The site on the HK97 gp10 family phage protein from Halobacteria posed a mixed chemical problem: a binder had to cover a largely helical surface of valine, alanine, leucine and methionine while accommodating the acidic residues and arginines that accompanied them. All structures and binding changes described here came from computation, and none was measured.

Target sequence: MHTVGTFAPSSVEEAREQFESVGPAAQTVVREVTKVMEFDPDEYDDRVTGEVVETARDALFASLLEVQVGTREEYESWRDAYDGGVTKVGHERVDHVVWHAGPEGEAVAATFQDEEAAAVATLRRQAFGRLYREQL

Starting nanobody: QVQLVEYGGGSVQAGGYLRLSCVASGSISTILYSGWYRQAPGKERELVASISIDGSTKYADSVKGRFTISRDNAKNTVYLQMNSLKPEDTAVYYCAAVFLADARRAYWGQGTQVTVSS

Modelled complex:
Amino acid sequence: MHTVGTFAPSSVEEAREQFESVGPAAQTVVREVTKVMEFDPDEYDDRVTGEVVETARDALFASLLEVQVGTREEYESWRDAYDGGVTKVGHERVDHVVWHAGPEGEAVAATFQDEEAAAVATLRRQAFGRLYREQL
Amino acid sequence: QVQLVEYGGGSVQAGGYLRLSCVASGSISTILYSGWYRQAPGKERELVASISIDGSTKYADSVKGRFTISRDNAKNTVYLQMNSLKPEDTAVYYCAAVFLADARRAYWGQGTQVTVSS
């Protein structure tokens, strides 16, 4: 069992602080993309929109969420001790699981066979949508 | 690291259609922007279509209504559906993308030839 990522907020308030902390970085990365994609400078305001920046901020926050990676047995041991609800996707006999517990007693989990990095990325998007989007 | 590979190029008659794919592999993160560019011999490379992280799209005037960019984030793939092809659409088509984890560089594919004969 191992862990990837840095954000494991223990409260909604901590999650908000972490979410706001990535705002300047999100603005910066969206601005830099106009340079490297060689967009017409006259199109800056049409391409660096509030919705693009907000979507980048959401993705950046989600990409830093701490994800547990383990075997089915390691997940089940954690699940048995977890005092909250878990939304799990994937076939129950698959031997690898990724999961993330949010600050309000809800968690998400997913099984994967081979592609850990893809499973982590997908779980982070699910965690953001289910556990954080409405609170932040 | 990250590699982009284009698929789906080829030769078609005018009025025909092609669908290009751009598949990203390697250390994949969220795509901030991706786009399709084209370059005909002796011409400057031009942006044909782009899609942003929020899903918004933009098109060159010369292809509006005929081309559609889309993406499948689960497959890390960006598509260009090209309908009603004209001889002037003949070019090498390149995909490019910028990723959230490394927004300081764009990754480019090697290009795929599209030839439209009259």

Residues were numbered sequentially along each chain, without an antibody scheme. The nanobody initially engaged the target through all three binding loops (CDR1 to CDR3) and several framework residues. Each mutant was made from the running best, at first the starting design, and compared with it.

I53F put an aromatic ring in CDR2, where Ile53 had packed against target Val52, Thr55 and Ala56. The change was predicted to weaken the interaction greatly. No reliable binding geometry emerged, possibly because the ring was too bulky to lie against this helix.

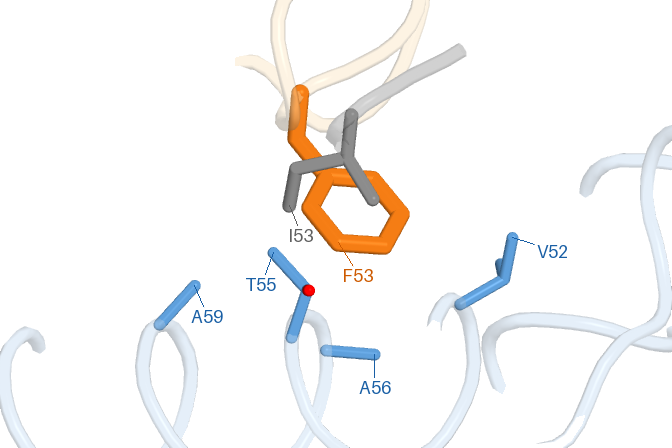
I53F is shown with the old side chain in gray, the new one in orange, and target Val52, Thr55, Ala56 and Ala59 in blue. Dashes in these pictures mark polar contacts in a single prediction; the text goes by what most predictions agree on, which may be fewer bonds.

L100F replaced a CDR3 leucine that touched target Ala59 and Leu60. This mutant was modelled to bind less tightly than the running best. Phe100 kept both contacts and reached target Val29 and Ala56. Binder Leu32 gained target Val33, but binder Ile53 lost Ala56, suggesting that the ring gained ground at a neighbor's expense.

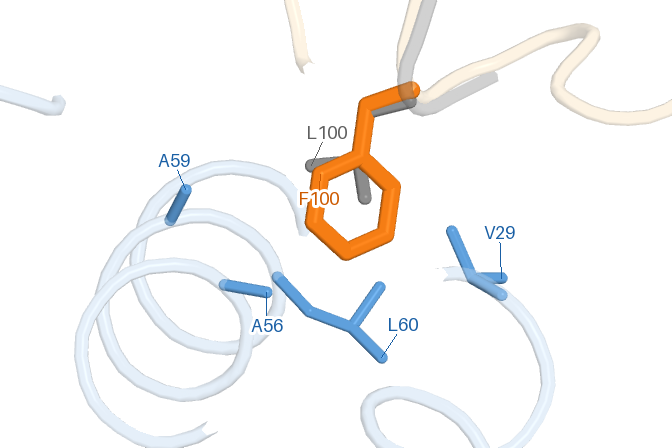
L100F is shown with target Val29, Ala56, Ala59 and Leu60.

L100Y exchanged the same leucine, beside target Ala59 and Leu60, for tyrosine. It was expected to weaken binding severely. Tyr100 touched target Val29, Ala56 and Leu60 but not Ala59, and binder Leu32 again reached target Val33. A hydroxyl in nonpolar surroundings may have added to the cost of the ring.

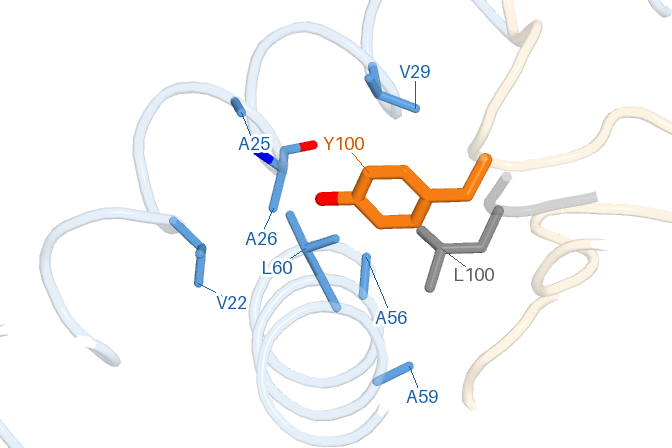
L100Y appears among target residues including Val29, Ala56, Ala59 and Leu60.

Y33L altered a CDR1 tyrosine that contacted target Val33, Phe39, Arg47 and Val52 and hydrogen-bonded to the Arg47 backbone. On this prediction, binding would be much weaker. The complex could not be modelled with confidence. Leucine could not supply that hydrogen bond and probably covered too little of the surface.

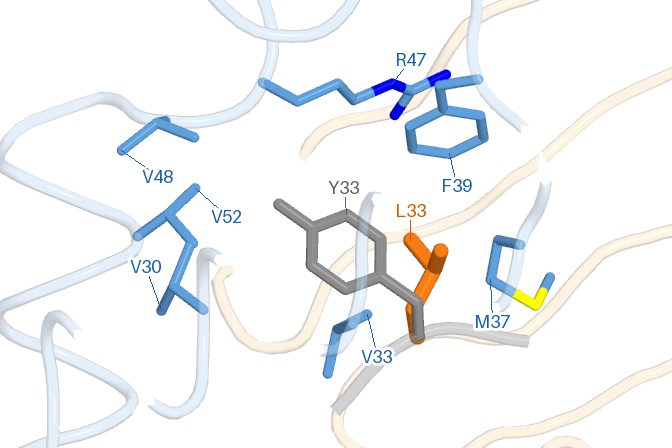
Y33L appears among target residues including Val33, Phe39, Arg47 and Val52.

L32D introduced a carboxylate in CDR1, where Leu32 had rested on target Val29. The computed effect was a far weaker interaction. The nanobody had no dependable placement, consistent with the cost of stripping water from a charge beside a nonpolar side chain.

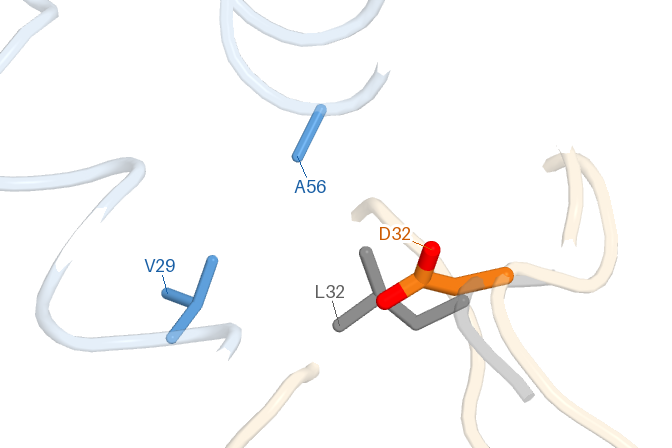
L32D is laid onto the earlier design's pose, with target Val29 and Ala56.

D54H changed a CDR2 aspartate that lay against target Glu51, Val52 and Thr55. The mutant was predicted to bind far less tightly than the running best. Its binding geometry was uncertain. Removing a negative charge near Glu51 might have seemed helpful, but the small size of aspartate may have mattered more.

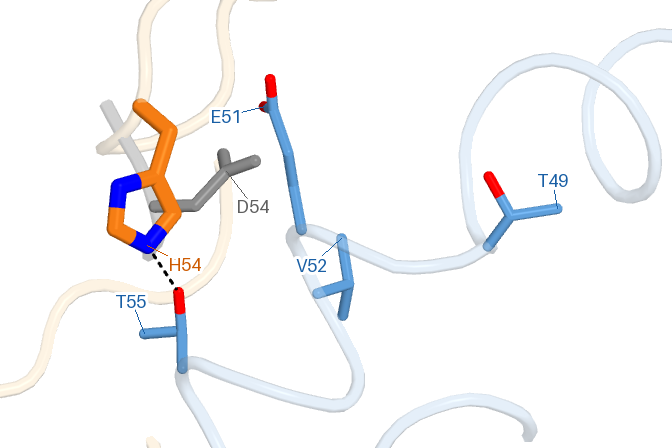
D54H is shown with target Thr49, Glu51, Val52 and Thr55.

I53Q substituted a polar amide for the isoleucine touching target Val52, Thr55 and Ala56. The change was expected to impair binding greatly. No convincing complex resulted, and flexible, polar glutamine was probably a poor replacement for compact hydrophobic packing.

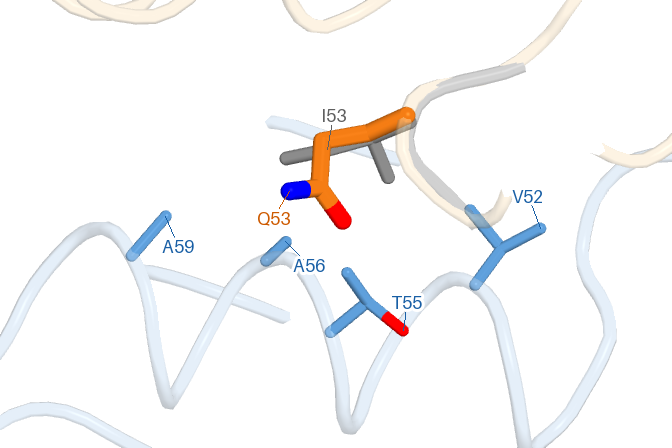
I53Q is laid onto the earlier design's pose, with target Val52, Thr55, Ala56 and Ala59.

I53L moved only the branch point of the side chain facing target Val52, Thr55 and Ala56. By the calculation, binding would be much weaker. Again the nanobody could not be placed reliably. Together, the three replacements suggested that this position depended on the particular β-branched shape of isoleucine, since matching its size and hydrophobicity was insufficient.

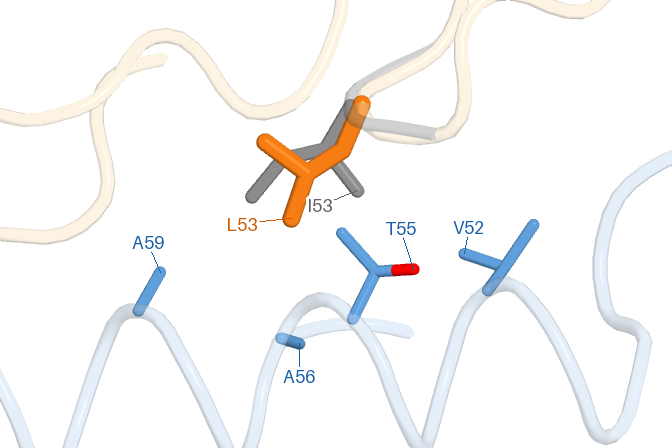
I53L is shown beside target Val52, Thr55, Ala56 and Ala59.

I28D placed an aspartate in CDR1, where Ile28 had made no consistent target contact. It was predicted to strengthen the interaction and was carried forward in the new running best. Asp28 met target Ala117 and Ala118, and binder Leu32 gained target Val33. No salt bridge accounted for the gain; the smaller, polar residue may have let the loop settle against an additional helix.

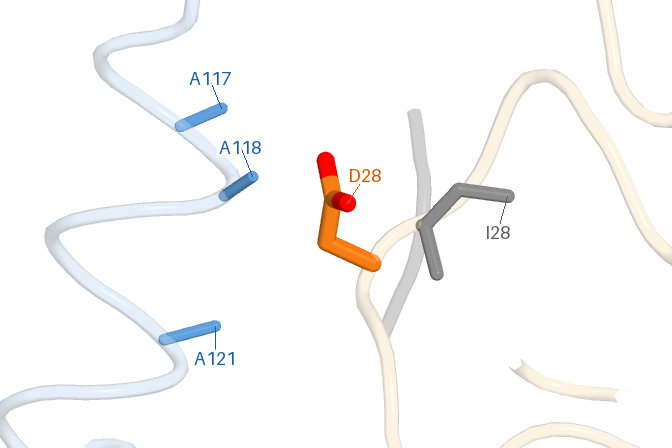
I28D is shown with target Ala117, Ala118 and Ala121.

T30L enlarged a CDR1 threonine that touched target Ala59 in the running best. This mutant was computed to bind less tightly. Leu30 still touched only Ala59, while binder Asp28 lost target Ala118, so the extra bulk may have nudged the loop out of position.

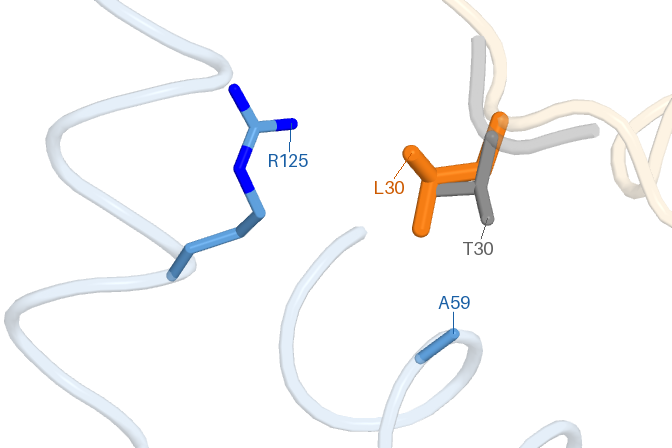
T30L is shown beside target Ala59 and Arg125.

L32W put an indole in place of the leucine now contacting target Val29 and Val33. A large loss of binding was expected. The model gave no trustworthy arrangement of the two proteins. Taken with L32D, this implied that the position needed both nonpolar character and moderate size.

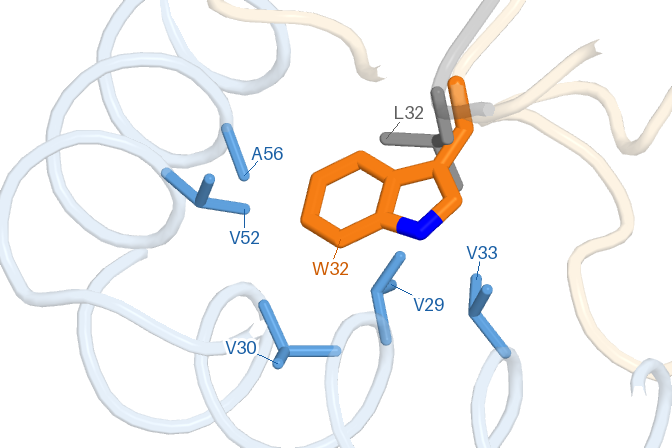
L32W appears with target Val29, Val30, Val33, Val52 and Ala56.

D54E lengthened the aspartate that packed against target Glu51, Val52 and Thr55, its charge close to that of Glu51. On this prediction, binding would be weaker. Glu54 kept the same partners and the same like-charge pairing, and binder Leu32 added target Val30. The contacts did not explain the loss, although both replacements of Asp54 fitted a preference for a short side chain.

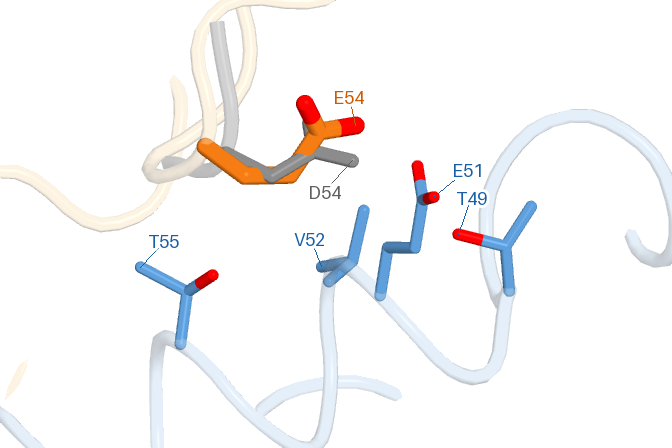
D54E appears with target Thr49, Glu51, Val52 and Thr55.

A106Y added a phenol ring to the CDR3 alanine resting on target Val36. The modelled interaction weakened sharply. Tyr106 reached both Val36 and Met37 of the target, but binder Val98 lost Val36, binder Tyr37 lost Met37, and binder Asp28 lost target Ala118. The ring appeared to displace packing that other residues had supplied.

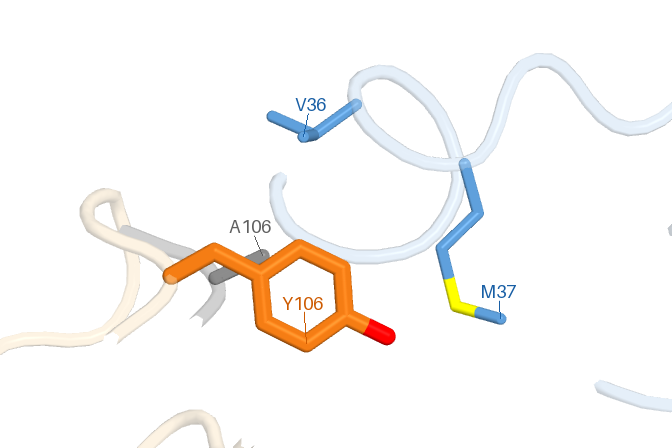
A106Y is shown beside target Val36 and Met37.

V98I added one carbon to a CDR3 valine seated against target Val33, Val36 and Met37. The mutant was predicted to bind far less tightly than the running best. No well-defined complex was obtained, perhaps because valine already filled the available space.

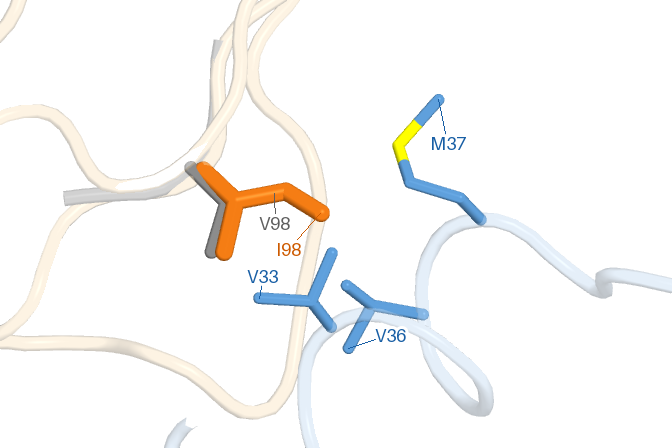
V98I is laid onto the earlier design's pose, with target Val33, Val36 and Met37.

R104I removed a CDR3 arginine that lay against target Glu32. The change was expected to weaken binding. Ile104 only grazed target Val36, while binder Tyr33 picked up target Val30. The long, positive arginine probably suited its acidic neighbor better, even without a modelled salt bridge.

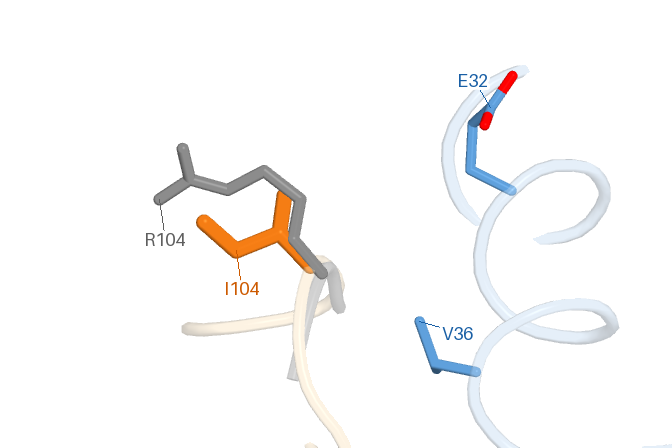
R104I is shown with target Glu32 and Val36.

A103P introduced proline into CDR3, where Ala103 had touched target Val29. On this prediction, binding would be stronger, and the change was kept. Pro103 retained the Val29 contact, and binder Leu100 now reached that residue too. Proline restricts the backbone and may have held the loop in a shape suited to this surface.

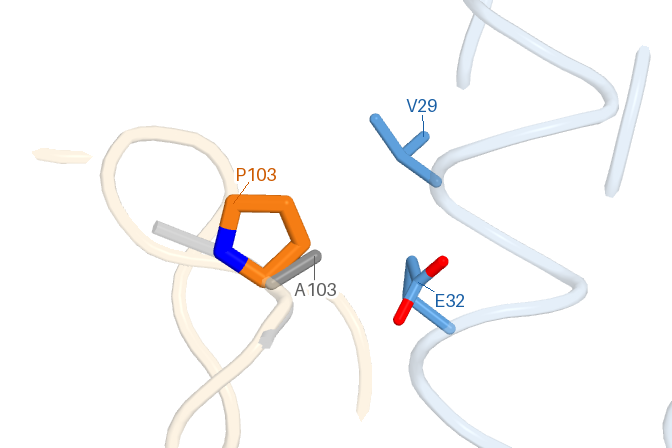
A103P is shown beside target Val29 and Glu32.

The best design overall was I28D+A103P, which had a confidently modelled interface and was predicted to bind far better than the starting nanobody.

Final sequence: QVQLVEYGGGSVQAGGYLRLSCVASGSDSTILYSGWYRQAPGKERELVASISIDGSTKYADSVKGRFTISRDNAKNTVYLQMNSLKPEDTAVYYCAAVFLADPRRAYWGQGTQVTVSS

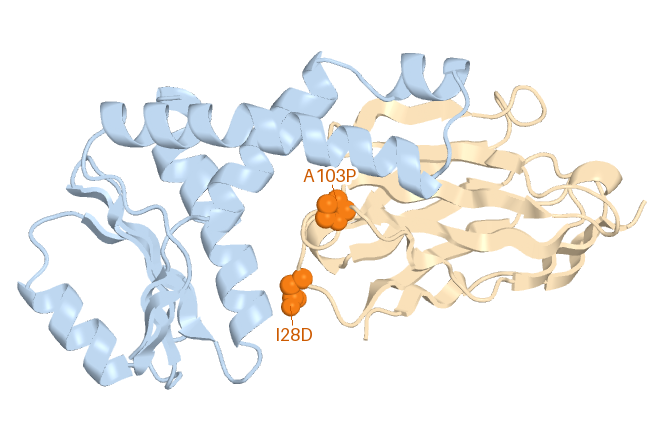
The whole final complex is shown with the target in pale blue, the binder in pale orange and the side chains of I28D+A103P as orange spheres.

For this target, the predictions favored a closely fitted hydrophobic core. Binder Leu32, Leu100 and Pro103 gathered around target Val29, binder Val98 and Ala106 covered target Val36, and binder Ile53 lay on target Val52 and Thr55. The preferred side chains were leucine at 32 and 100, isoleucine at 53, valine at 98 and a small residue at 106. Position 33 favored tyrosine, which in the final model packed against target Val33, Met37 and Phe39 and hydrogen-bonded to target Glu43.

Around that core, the predictions favored short polar residues at binder positions 28, 30 and 54, proline at 103, and arginine at 104 beside target Glu32. Binder Ser52 and Ser56 hydrogen-bonded to target Arg47, and binder Lys58 formed a salt bridge with target Asp46, although these positions were not varied. The predictions argued against adding bulk or polarity to the aliphatic core, assuming that conservative swaps were safe, or taking new contacts as progress when they displaced existing ones.